Antibody Fv design against a MEKHLA domain-containing protein

The target was a MEKHLA domain-containing protein from the Terrabacteria group.

Target sequence: MIIKLYLLDKIKPKITEISFMIPPVPDTNNQFYLGHINLLRQSYERLIGKTFGPKDLTGLSLAQAIYKAPYVVVSHSTEPDPVFNYANLTAQKLFEFPWAEFCQLPSRQSAEVPNQMERQQLLDTVTRKGFIENYQGIRIAKSGRRFWIKNVTVWNLYDTDGIYQGQGAIYSHWETIG

Starting Fv, numbered sequentially along each chain: VH: QVQLVQSGAEVKKPGSSVKVSCKASGGSIDVNPVSWVRQAPGQGLEWMGWIFHKLRKTNYAQKFQGRVIITADESSNTAYMELNSLKSEDTAVYYCAKPDEQLLIKLGGRNDGIFSIWGQGTMVTVSS VL: DIVLTQTPLSLPVSLGDQASISCRSSQSLLDSDGSNYRHWYLQKPGQSPKLLIYKISNRFSGVPDRFSGSGSGTDFTLKISRVEAEDLGVYFCSQVDKKQRVTFGAGTKLELK

The two are predicted to dock like this:
């Protein structure tokens, strides 16, 4: 039960209701967030000119395959200090955040403080260029475990009207540092 | 800093077409919308449309739908506005405009129609 | 289509005066995230327009603090606390809709009495 959301609904009915909801984990009931997966794929293909995810899959089977993929897929929203709004199972395992915690995590906190400026420079570059490929950097898990992420692609997300929706990232390589 | 440099003034006859260029330096033309705005002598500003070239998307003001074609060429970093079937009321200064990339970074990369960078304008005169 | 009604169309001032320019939208397209954006531009004689204020109240880089913006609902306002000679020109408001289409007001000419 979402006790926190129920009580706050009585106090903050308009603006805070969405902000305080814990989104349910991706499953068949929400189609593994197919609408968001389509946003990720369409933006990736338009900006980069390559296929996002398995070529032969569309619809629910695509969304399920992305969620269960052996590579990381994450994204964040549009706020000035954006929060993650998607993380597949591999990302949740790598960063040691289950879905509910991941979707409340400011994306800057996936890097320890010394590395946050480098991460912000990456995101500013992606904003300016639309996407970047072959990035590498240091990230941190919930436990404090440090790891390199490698061959990372980061891209801007645009809806069908061309309105910015945030940024996504995909990568299949990482190495624990210590 | 991005700069936008437009092609020179043109004099055209009614019924002809004009194609104005807008070359960017110091930044890319294709990863956010480039708008075209015109101003008839002594009049206000009138938005004509935009191109988001990387997304292969254009949007035209209803008034110009069917007469305006906005394009871009990534290799030359140049946007173009072509206006067909010219009339005397199309006599105006034509501007290209786009958001400043540093402003976009400050706003989280949102593309929201803020025109912080303008070309110098191109006078197009339509007379018989 | 959005119509922006800008008032006044002409605003005679003396240097040092306070000035206020209003803009009213025919529609409210704002939602909880501010997706319908409202901006102010100044065009000096013989120049391209320049951005002054974006998203109601944010001063663009290099804009003096004597310029301020405010607004709610369908109305938004530009204020100049002490008009200087370099402030003379034509002021345009603008609004951006959900599909990123742009509308301009008719303009307000700020000029010496």
């Amino acid at each position: 039960m979402i006790i926190k959301l129920y009580l706050l609904d009585k106090i903050k009915p308009k603006i805070t209701e969405i902000s305080f909801m814990i989104p349910p984990v991706p499953d068949t009931n929400n189609q593994f967030y197919l609408g968001h997966i389509n946003l990720l794929r369409q933006s990736y293909e338009r900006l980069i000119g390559k296929t996002f995810g398995p070529k032969d899959l569309t619809g629910l089977s695509l969304a399920q395959a992305i969620y269960k993929a052996p590579y990381v897929v994450v994204s964040h929203s549009t706020e000035p200090d954006p929060v993650f709004n998607y993380a597949n199972l591999t990302a949740q395992k790598l960063f040691e955040f289950p879905w509910a915690e991941f979707c409340q995590l400011p994306s800057r906190q996936s890097a320890e403080v010394p590395n946050q400026m480098e991460r912000q420079q990456l995101l500013d570059t992606v904003t300016r260029k639309g996407f970047i490929e072959n990035y590498q950097g240091i990230r941190i898990a919930k436990s404090g475990r440090r790891f390199w992420i490698k061959n990372v692609t980061v891209w801007n997300l645009y809806d069908t009207d061309g309105i910015y929706q945030g940024q996504g990232a995909i990568y299949s390589h990482w190495e624990t540092i210590g | 800093q991005v700069q936008l440099v437009q092609s020179g003034a043109e004099v055209k006859k009614p019924g002809s077409s004009v194609k104005v260029s807008c070359k960017a330096s110091g930044g890319s033309i294709d990863v956010n919308p480039v708008s075209w705005v015109r101003q008839a002598p002594g009049q206000g500003l009138e938005w004509m449309g935009w191109i988001f070239h990387k997304l292969r998307k254009t949007n035209y003001a209803q008034k110009f739908q069917g007469r305006v074609i906005i394009t871009a060429d990534e290799s030359s970093n140049t946007a173009y506005m072509e206006l067909n079937s010219l009339k005397s009321e199309d006599t105006a200064v034509y501007y290209c405009a786009k958001p400043d990339e540093q402003l976009l970074i400050k706003l989280g990369g949102r593309n929201d129609g803020i025109f912080s960078i303008w070309g110098q304008g191109t006078m197009v005169t339509v007379s018989s | 289509d959005i119509v922006l009604t800008q008032t006044p169309l002409s605003l005679p001032v003396s240097l040092g005066d306070q000035a206020s320019i209003s803009c009213r939208s025919s529609q409210s397209l704002l939602d909880s995230d501010g997706s319908n954006y409202r901006h102010w531009y100044l065009q000096k004689p013989g120049q391209s327009p320049k951005l002054l204020i974006y998203k109601i109240s944010n001063r663009f880089s290099g804009v003096p603090d004597r310029f301020s913006g405010s607004g709610s609902g369908t109305d938004f306002t530009l204020k100049i606390s002490r008009v200087e000679a370099e402030d003379l020109g034509v002021y345009f408001c603008s609004q951006v809709d959900k599909k990123q289409r742009v509308t301009f007001g008719a303009g307000t000419k700020l000029e010496l009495k």

All structures and effects reported here are a model's predictions, plausible but not verified by measurement.

Step 1. Light-chain S35N ranked worse than the starting design. Neither side chain held a steady target contact from this CDR-L1 position, so the effect was presumably indirect. The Fv shifted and lost three interactions: heavy-chain Val31 with target Lys129, the heavy-chain Gly108 backbone hydrogen bond to target Tyr164, and the light-chain Lys99 salt bridge to target Asp161.

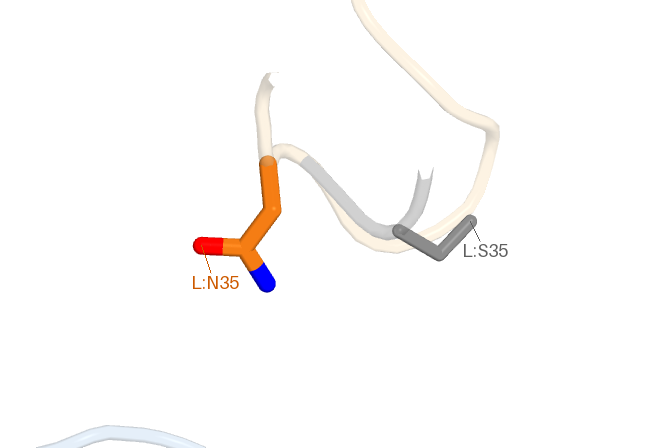
Light-chain S35N, with the old side chain in gray and the new in orange; target residues, blue in these close-ups, are too distant to appear. Here and below, any dashes link polar atoms that lie close in one sampled model; the text follows the consensus of the predictions, so the two can differ.

Step 2. Light-chain Q100N left predicted affinity about level. The shorter amide in CDR-L3 still rested against target Ile163. The Gly108 hydrogen bond was lost, and the Lys99 salt bridge became a simple contact. In exchange, heavy-chain Gly109 formed a backbone hydrogen bond with target Thr78 and heavy-chain Arg110 reached Ile163. These changes may have canceled out, and the starting design remained the current lead.

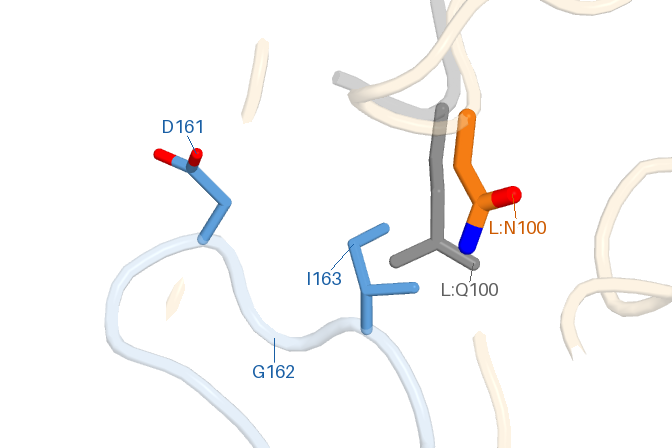
Light-chain Q100N beside target Asp161, Gly162 and Ile163.

Step 3. With heavy-chain R110I, predicted affinity fell sharply. Arg110 in CDR-H3 had lain against Tyr164 in a target loop, whereas the variant could not be placed reliably. A short, branched isoleucine probably lacked the reach or the charge that suits arginine to an aromatic partner.

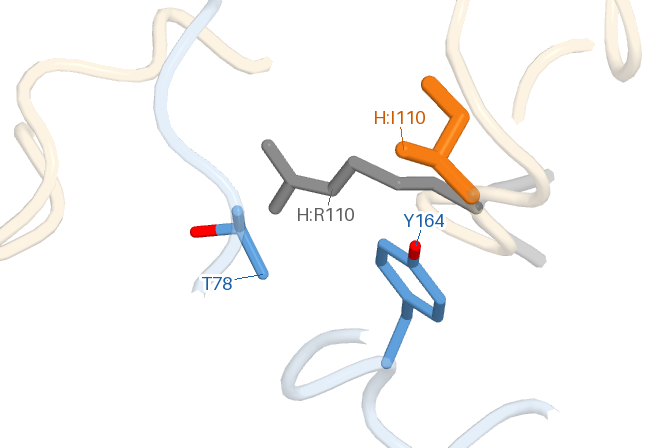
Heavy-chain R110I with target Thr78 and Tyr164.

Step 4. Heavy-chain G108R + R110K ranked about the same as the current lead and was not retained. Arg108 in CDR-H3 contacted target Pro82 and Tyr164 in place of the glycine's backbone hydrogen bond, while the light-chain Lys99 salt bridge disappeared. Lys110 maintained the contact with Tyr164, suggesting that another long, positive side chain could serve there, at least alongside Arg108.

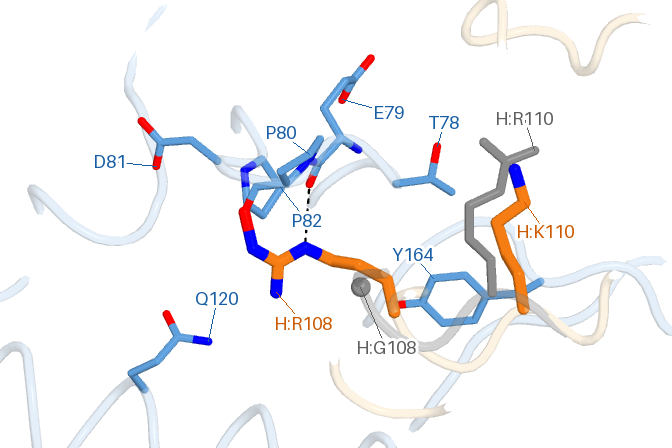
Heavy-chain G108R + R110K near target Pro80, Pro82 and Tyr164.

Step 5. Heavy-chain N111F + light-chain S35N ranked worse. Neither position engaged the target steadily before or after mutation, so the contacts offered no explanation. S35N had already been unfavorable alone, and phenylalanine in CDR-H3 did not rescue it.

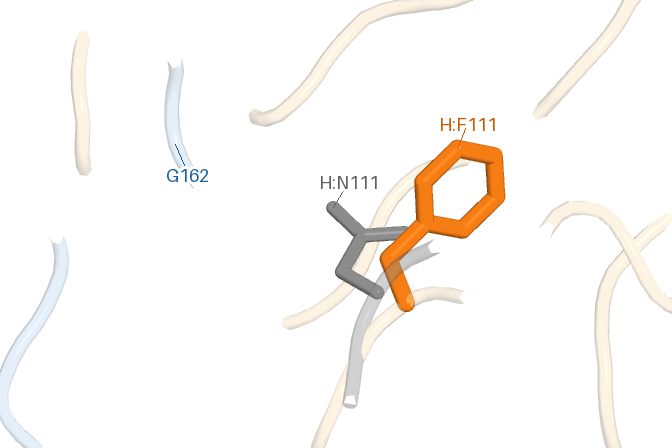
Heavy-chain N111F near target Gly162.

Step 6. Heavy-chain F52L + E101D caused a large fall in predicted affinity. In the current lead, Phe52 of CDR-H2 met Tyr158 on a target strand, and Glu101 of CDR-H3 met Arg128 on a target helix. The variant had no dependable binding mode. Removing the aromatic ring or shortening the acidic side chain could each have been responsible.

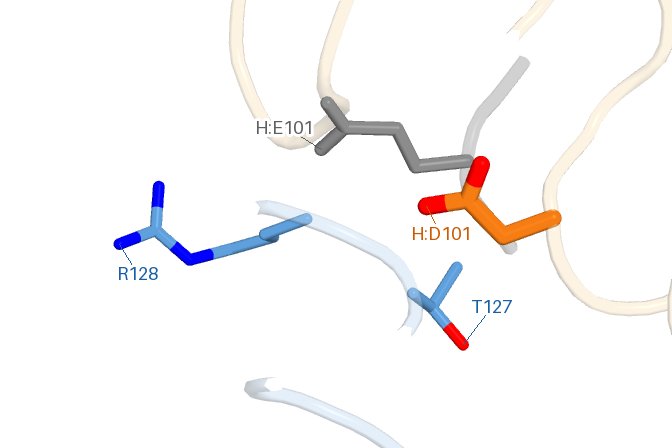
Heavy-chain E101D with target Thr127 and Arg128.

Step 7. Heavy-chain L55G ranked far worse. Leu55 in CDR-H2 had contacted both target Arg46 and Tyr158, spanning a helix and a strand, and without it the model found no convincing arrangement. Glycine removed that nonpolar bulk and may also have loosened the loop.

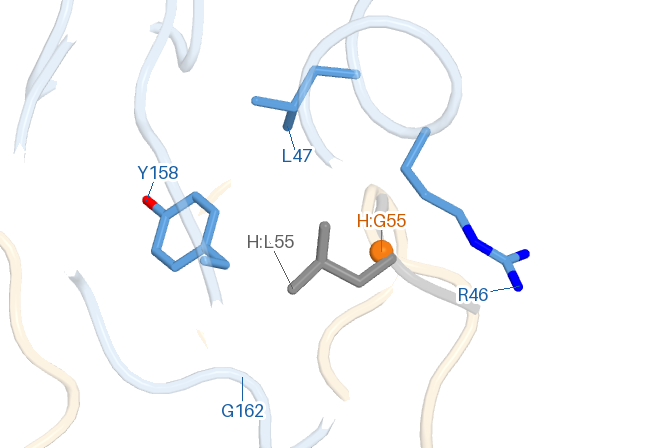
Heavy-chain L55G facing target Arg46, Leu47 and Tyr158.

Step 8. Predicted affinity dropped steeply for heavy-chain F52Y + light-chain Q100Y. The original residues had touched target Tyr158 and Ile163, respectively, but the variant's placement was too uncertain to assign contacts. Crowding by the added hydroxyl at position 52 or the new ring at position 100 was plausible, although their effects could not be separated.

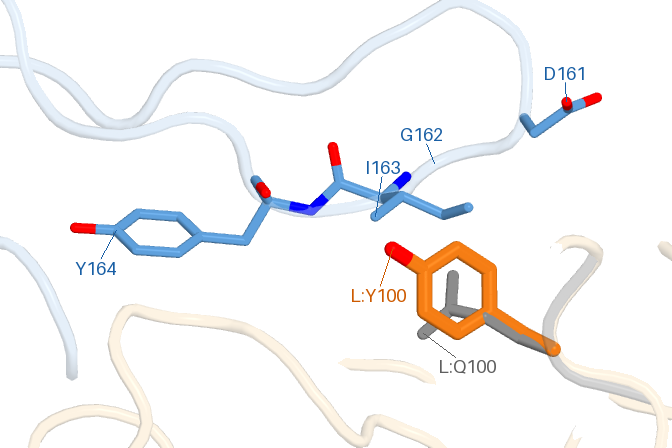
Light-chain Q100Y beside target residues Asp161 to Tyr164.

Step 9. Heavy-chain G108R + light-chain K99L made little difference to the ranking, and the current lead stood. Arg108 preserved the backbone hydrogen bond to target Tyr164 and added contacts with that residue, Pro80 and Pro82. Leu99 in CDR-L3 still touched target Asp161 but could not form a salt bridge. The extra packing may have offset the lost charge pair.

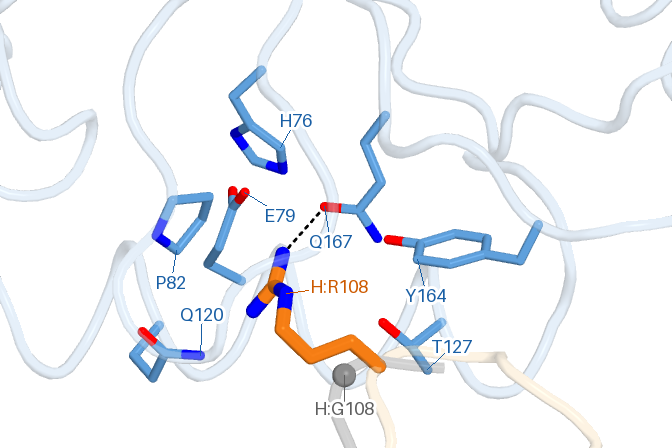
Heavy-chain G108R among target His76, Pro82, Gln120 and Tyr164.

Step 10. Heavy-chain F52Y + R56Q ranked far below the current lead. Arg56 in CDR-H2 had been close to the like-charged target Arg46, so a neutral glutamine might have relieved repulsion, but the complex could no longer be modeled with confidence. F52Y had now appeared in two very poor variants. This cast suspicion on altering the contact with target Tyr158, although neither variant isolated the mutation.

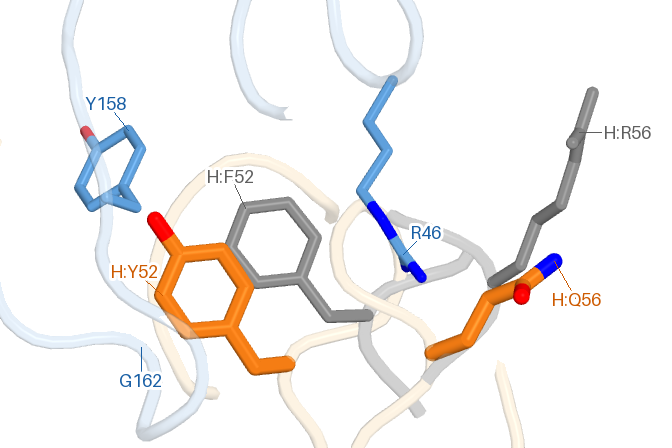
Heavy-chain F52Y + R56Q with target Arg46, Tyr158 and Gly162.

Step 11. Heavy-chain G109L + light-chain Q100N lowered predicted affinity greatly. Gly109 in CDR-H3 had only grazed target Thr127 and Tyr164, whereas leucine pressed against both. Asn100 stayed on target Ile163, heavy-chain Asn111 gained a hydrogen bond to the target Gly162 backbone, and light-chain Lys99 gained packing with Asp161. These added contacts did not account for the decline. Because Q100N alone had been neutral, G109L was the likelier cause, perhaps because the loop needed glycine's small size or flexibility.

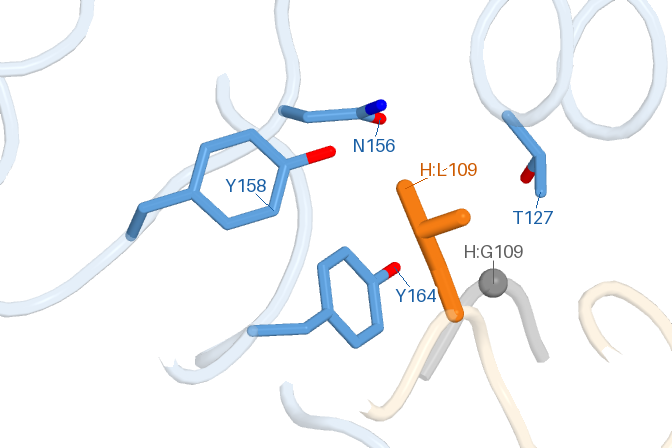
Heavy-chain G109L with target Thr127, Tyr158 and Tyr164.

Step 12. Heavy-chain F52W ranked much worse. The phenylalanine contact with target Tyr158 gave way to an unresolved binding mode, so aromatic character alone was insufficient. Together with the leucine and tyrosine variants, this suggested a site closely fitted to the size and shape of phenylalanine.

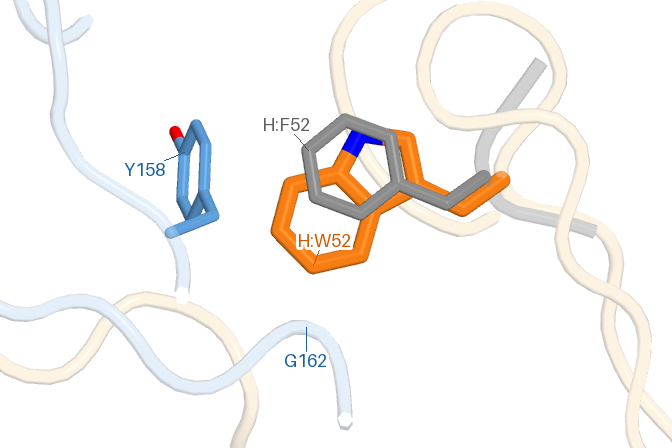
Heavy-chain F52W near target Tyr158 and Gly162.

Step 13. A large fall in predicted affinity followed heavy-chain R110Y. Tyrosine could in principle have stacked with target Tyr164, the partner of Arg110, but no reliable complex emerged. With isoleucine also unfavorable and lysine tolerated in step 4, the position appeared to need a long, flexible, positively charged side chain.

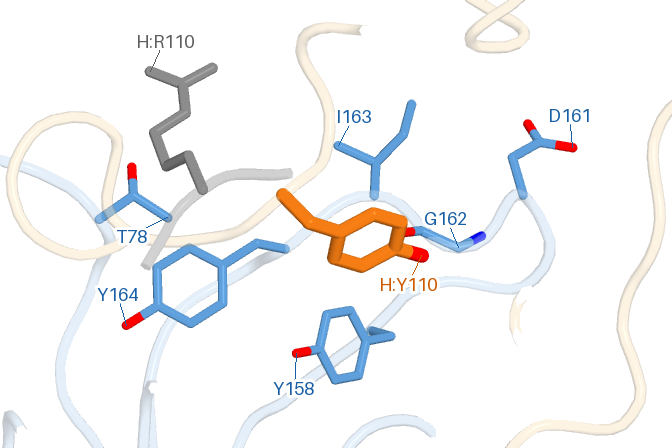
Heavy-chain R110Y near target Thr78, Ile163 and Tyr164.

Step 14. Predicted affinity rose with heavy-chain N32Q. Asn32 in CDR-H1 had made no lasting target contact, whereas Gln32 formed a hydrogen bond to the backbone of target Arg128. One additional methylene probably brought the same amide chemistry within reach. This variant became the current lead.

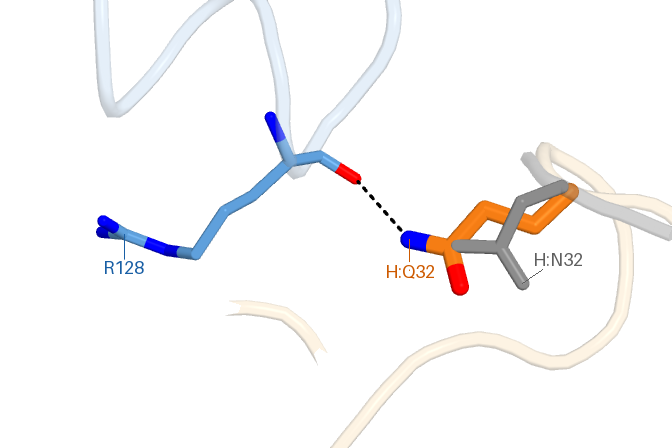
Heavy-chain N32Q beside target Arg128.

Step 15. Heavy-chain Q32D + L55D ranked far worse than the current lead, which was kept. Gln32 had bonded to the target Arg128 backbone and Leu55 had lain against Arg46 and Tyr158, but the variant could not be positioned with any certainty. Aspartate is shorter than glutamine and lacks its amide donor. At position 55 it put a charge in place of nonpolar bulk, whose removal had been costly in step 7. Either mutation could have contributed, despite the nearby target arginines.

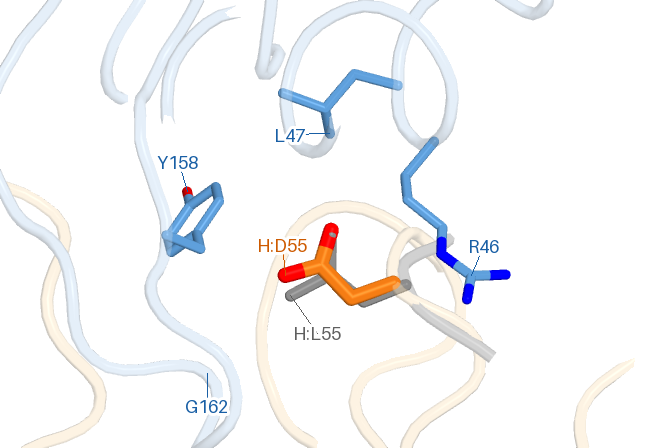
Heavy-chain L55D facing target Arg46, Leu47 and Tyr158.

Step 16. Heavy-chain K57L + G108R ranked better and became the current lead. Lys57 in CDR-H2 had hydrogen-bonded to the target Thr160 backbone and touched Asp161, whereas Leu57 lay against Arg46. Arg108 kept the backbone hydrogen bond to target Tyr164, contacted Pro80 and Pro82, and formed a salt bridge with Asp124. That bridge was absent from the two neutral G108R variants and may have helped, but the gain could not be assigned to either mutation alone.

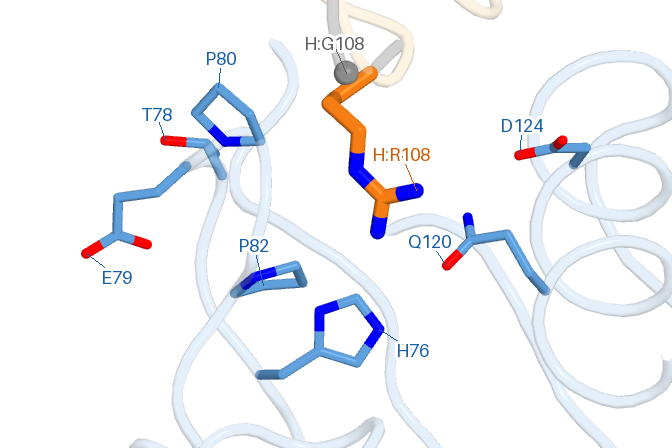
Heavy-chain G108R with target Pro80, Pro82 and Asp124.

The best design overall carried heavy-chain N32Q + K57L + G108R and an unchanged light chain. It ranked better than the starting design, and its predicted interface was of moderate confidence.

Final Fv: VH: QVQLVQSGAEVKKPGSSVKVSCKASGGSIDVQPVSWVRQAPGQGLEWMGWIFHKLRLTNYAQKFQGRVIITADESSNTAYMELNSLKSEDTAVYYCAKPDEQLLIKLRGRNDGIFSIWGQGTMVTVSS VL: DIVLTQTPLSLPVSLGDQASISCRSSQSLLDSDGSNYRHWYLQKPGQSPKLLIYKISNRFSGVPDRFSGSGSGTDFTLKISRVEAEDLGVYFCSQVDKKQRVTFGAGTKLELK

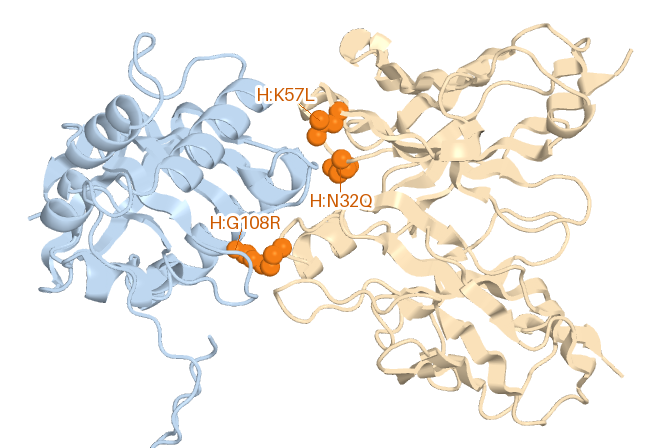
The final complex, with the target in pale blue, the Fv in pale orange and the mutated side chains as orange spheres.

For this target, the predictions favored a largely nonpolar CDR-H2 surface against target Arg46, Leu47 and Tyr158. Heavy-chain Phe52 and Leu55 were central to it, with Lys54 and Leu57 alongside. On the target helix bearing Asp124, Thr127 and Arg128, they favored long polar side chains: heavy-chain Gln32 reaching the Arg128 backbone, Glu101 pairing with its charge, and Arg108 pairing with Asp124 while contacting Pro80 and Pro82. Heavy-chain Leu104 and Ile105 added nonpolar contacts with the same helix. The target loop from Asp161 to Tyr164 was best served by a long, positive residue at heavy-chain position 110, a small amide side chain such as glutamine or asparagine at light-chain position 100, and light-chain Lys99, although the Lys99 salt bridge could be lost without a net penalty when other contacts were gained.

The predictions argued against replacing heavy-chain Phe52, removing the nonpolar bulk of Leu55, or placing isoleucine or tyrosine at heavy-chain position 110. Leucine at heavy-chain position 109 was probably unfavorable despite its added contacts, and light-chain S35N was disfavored even though it made no steady contact with the target.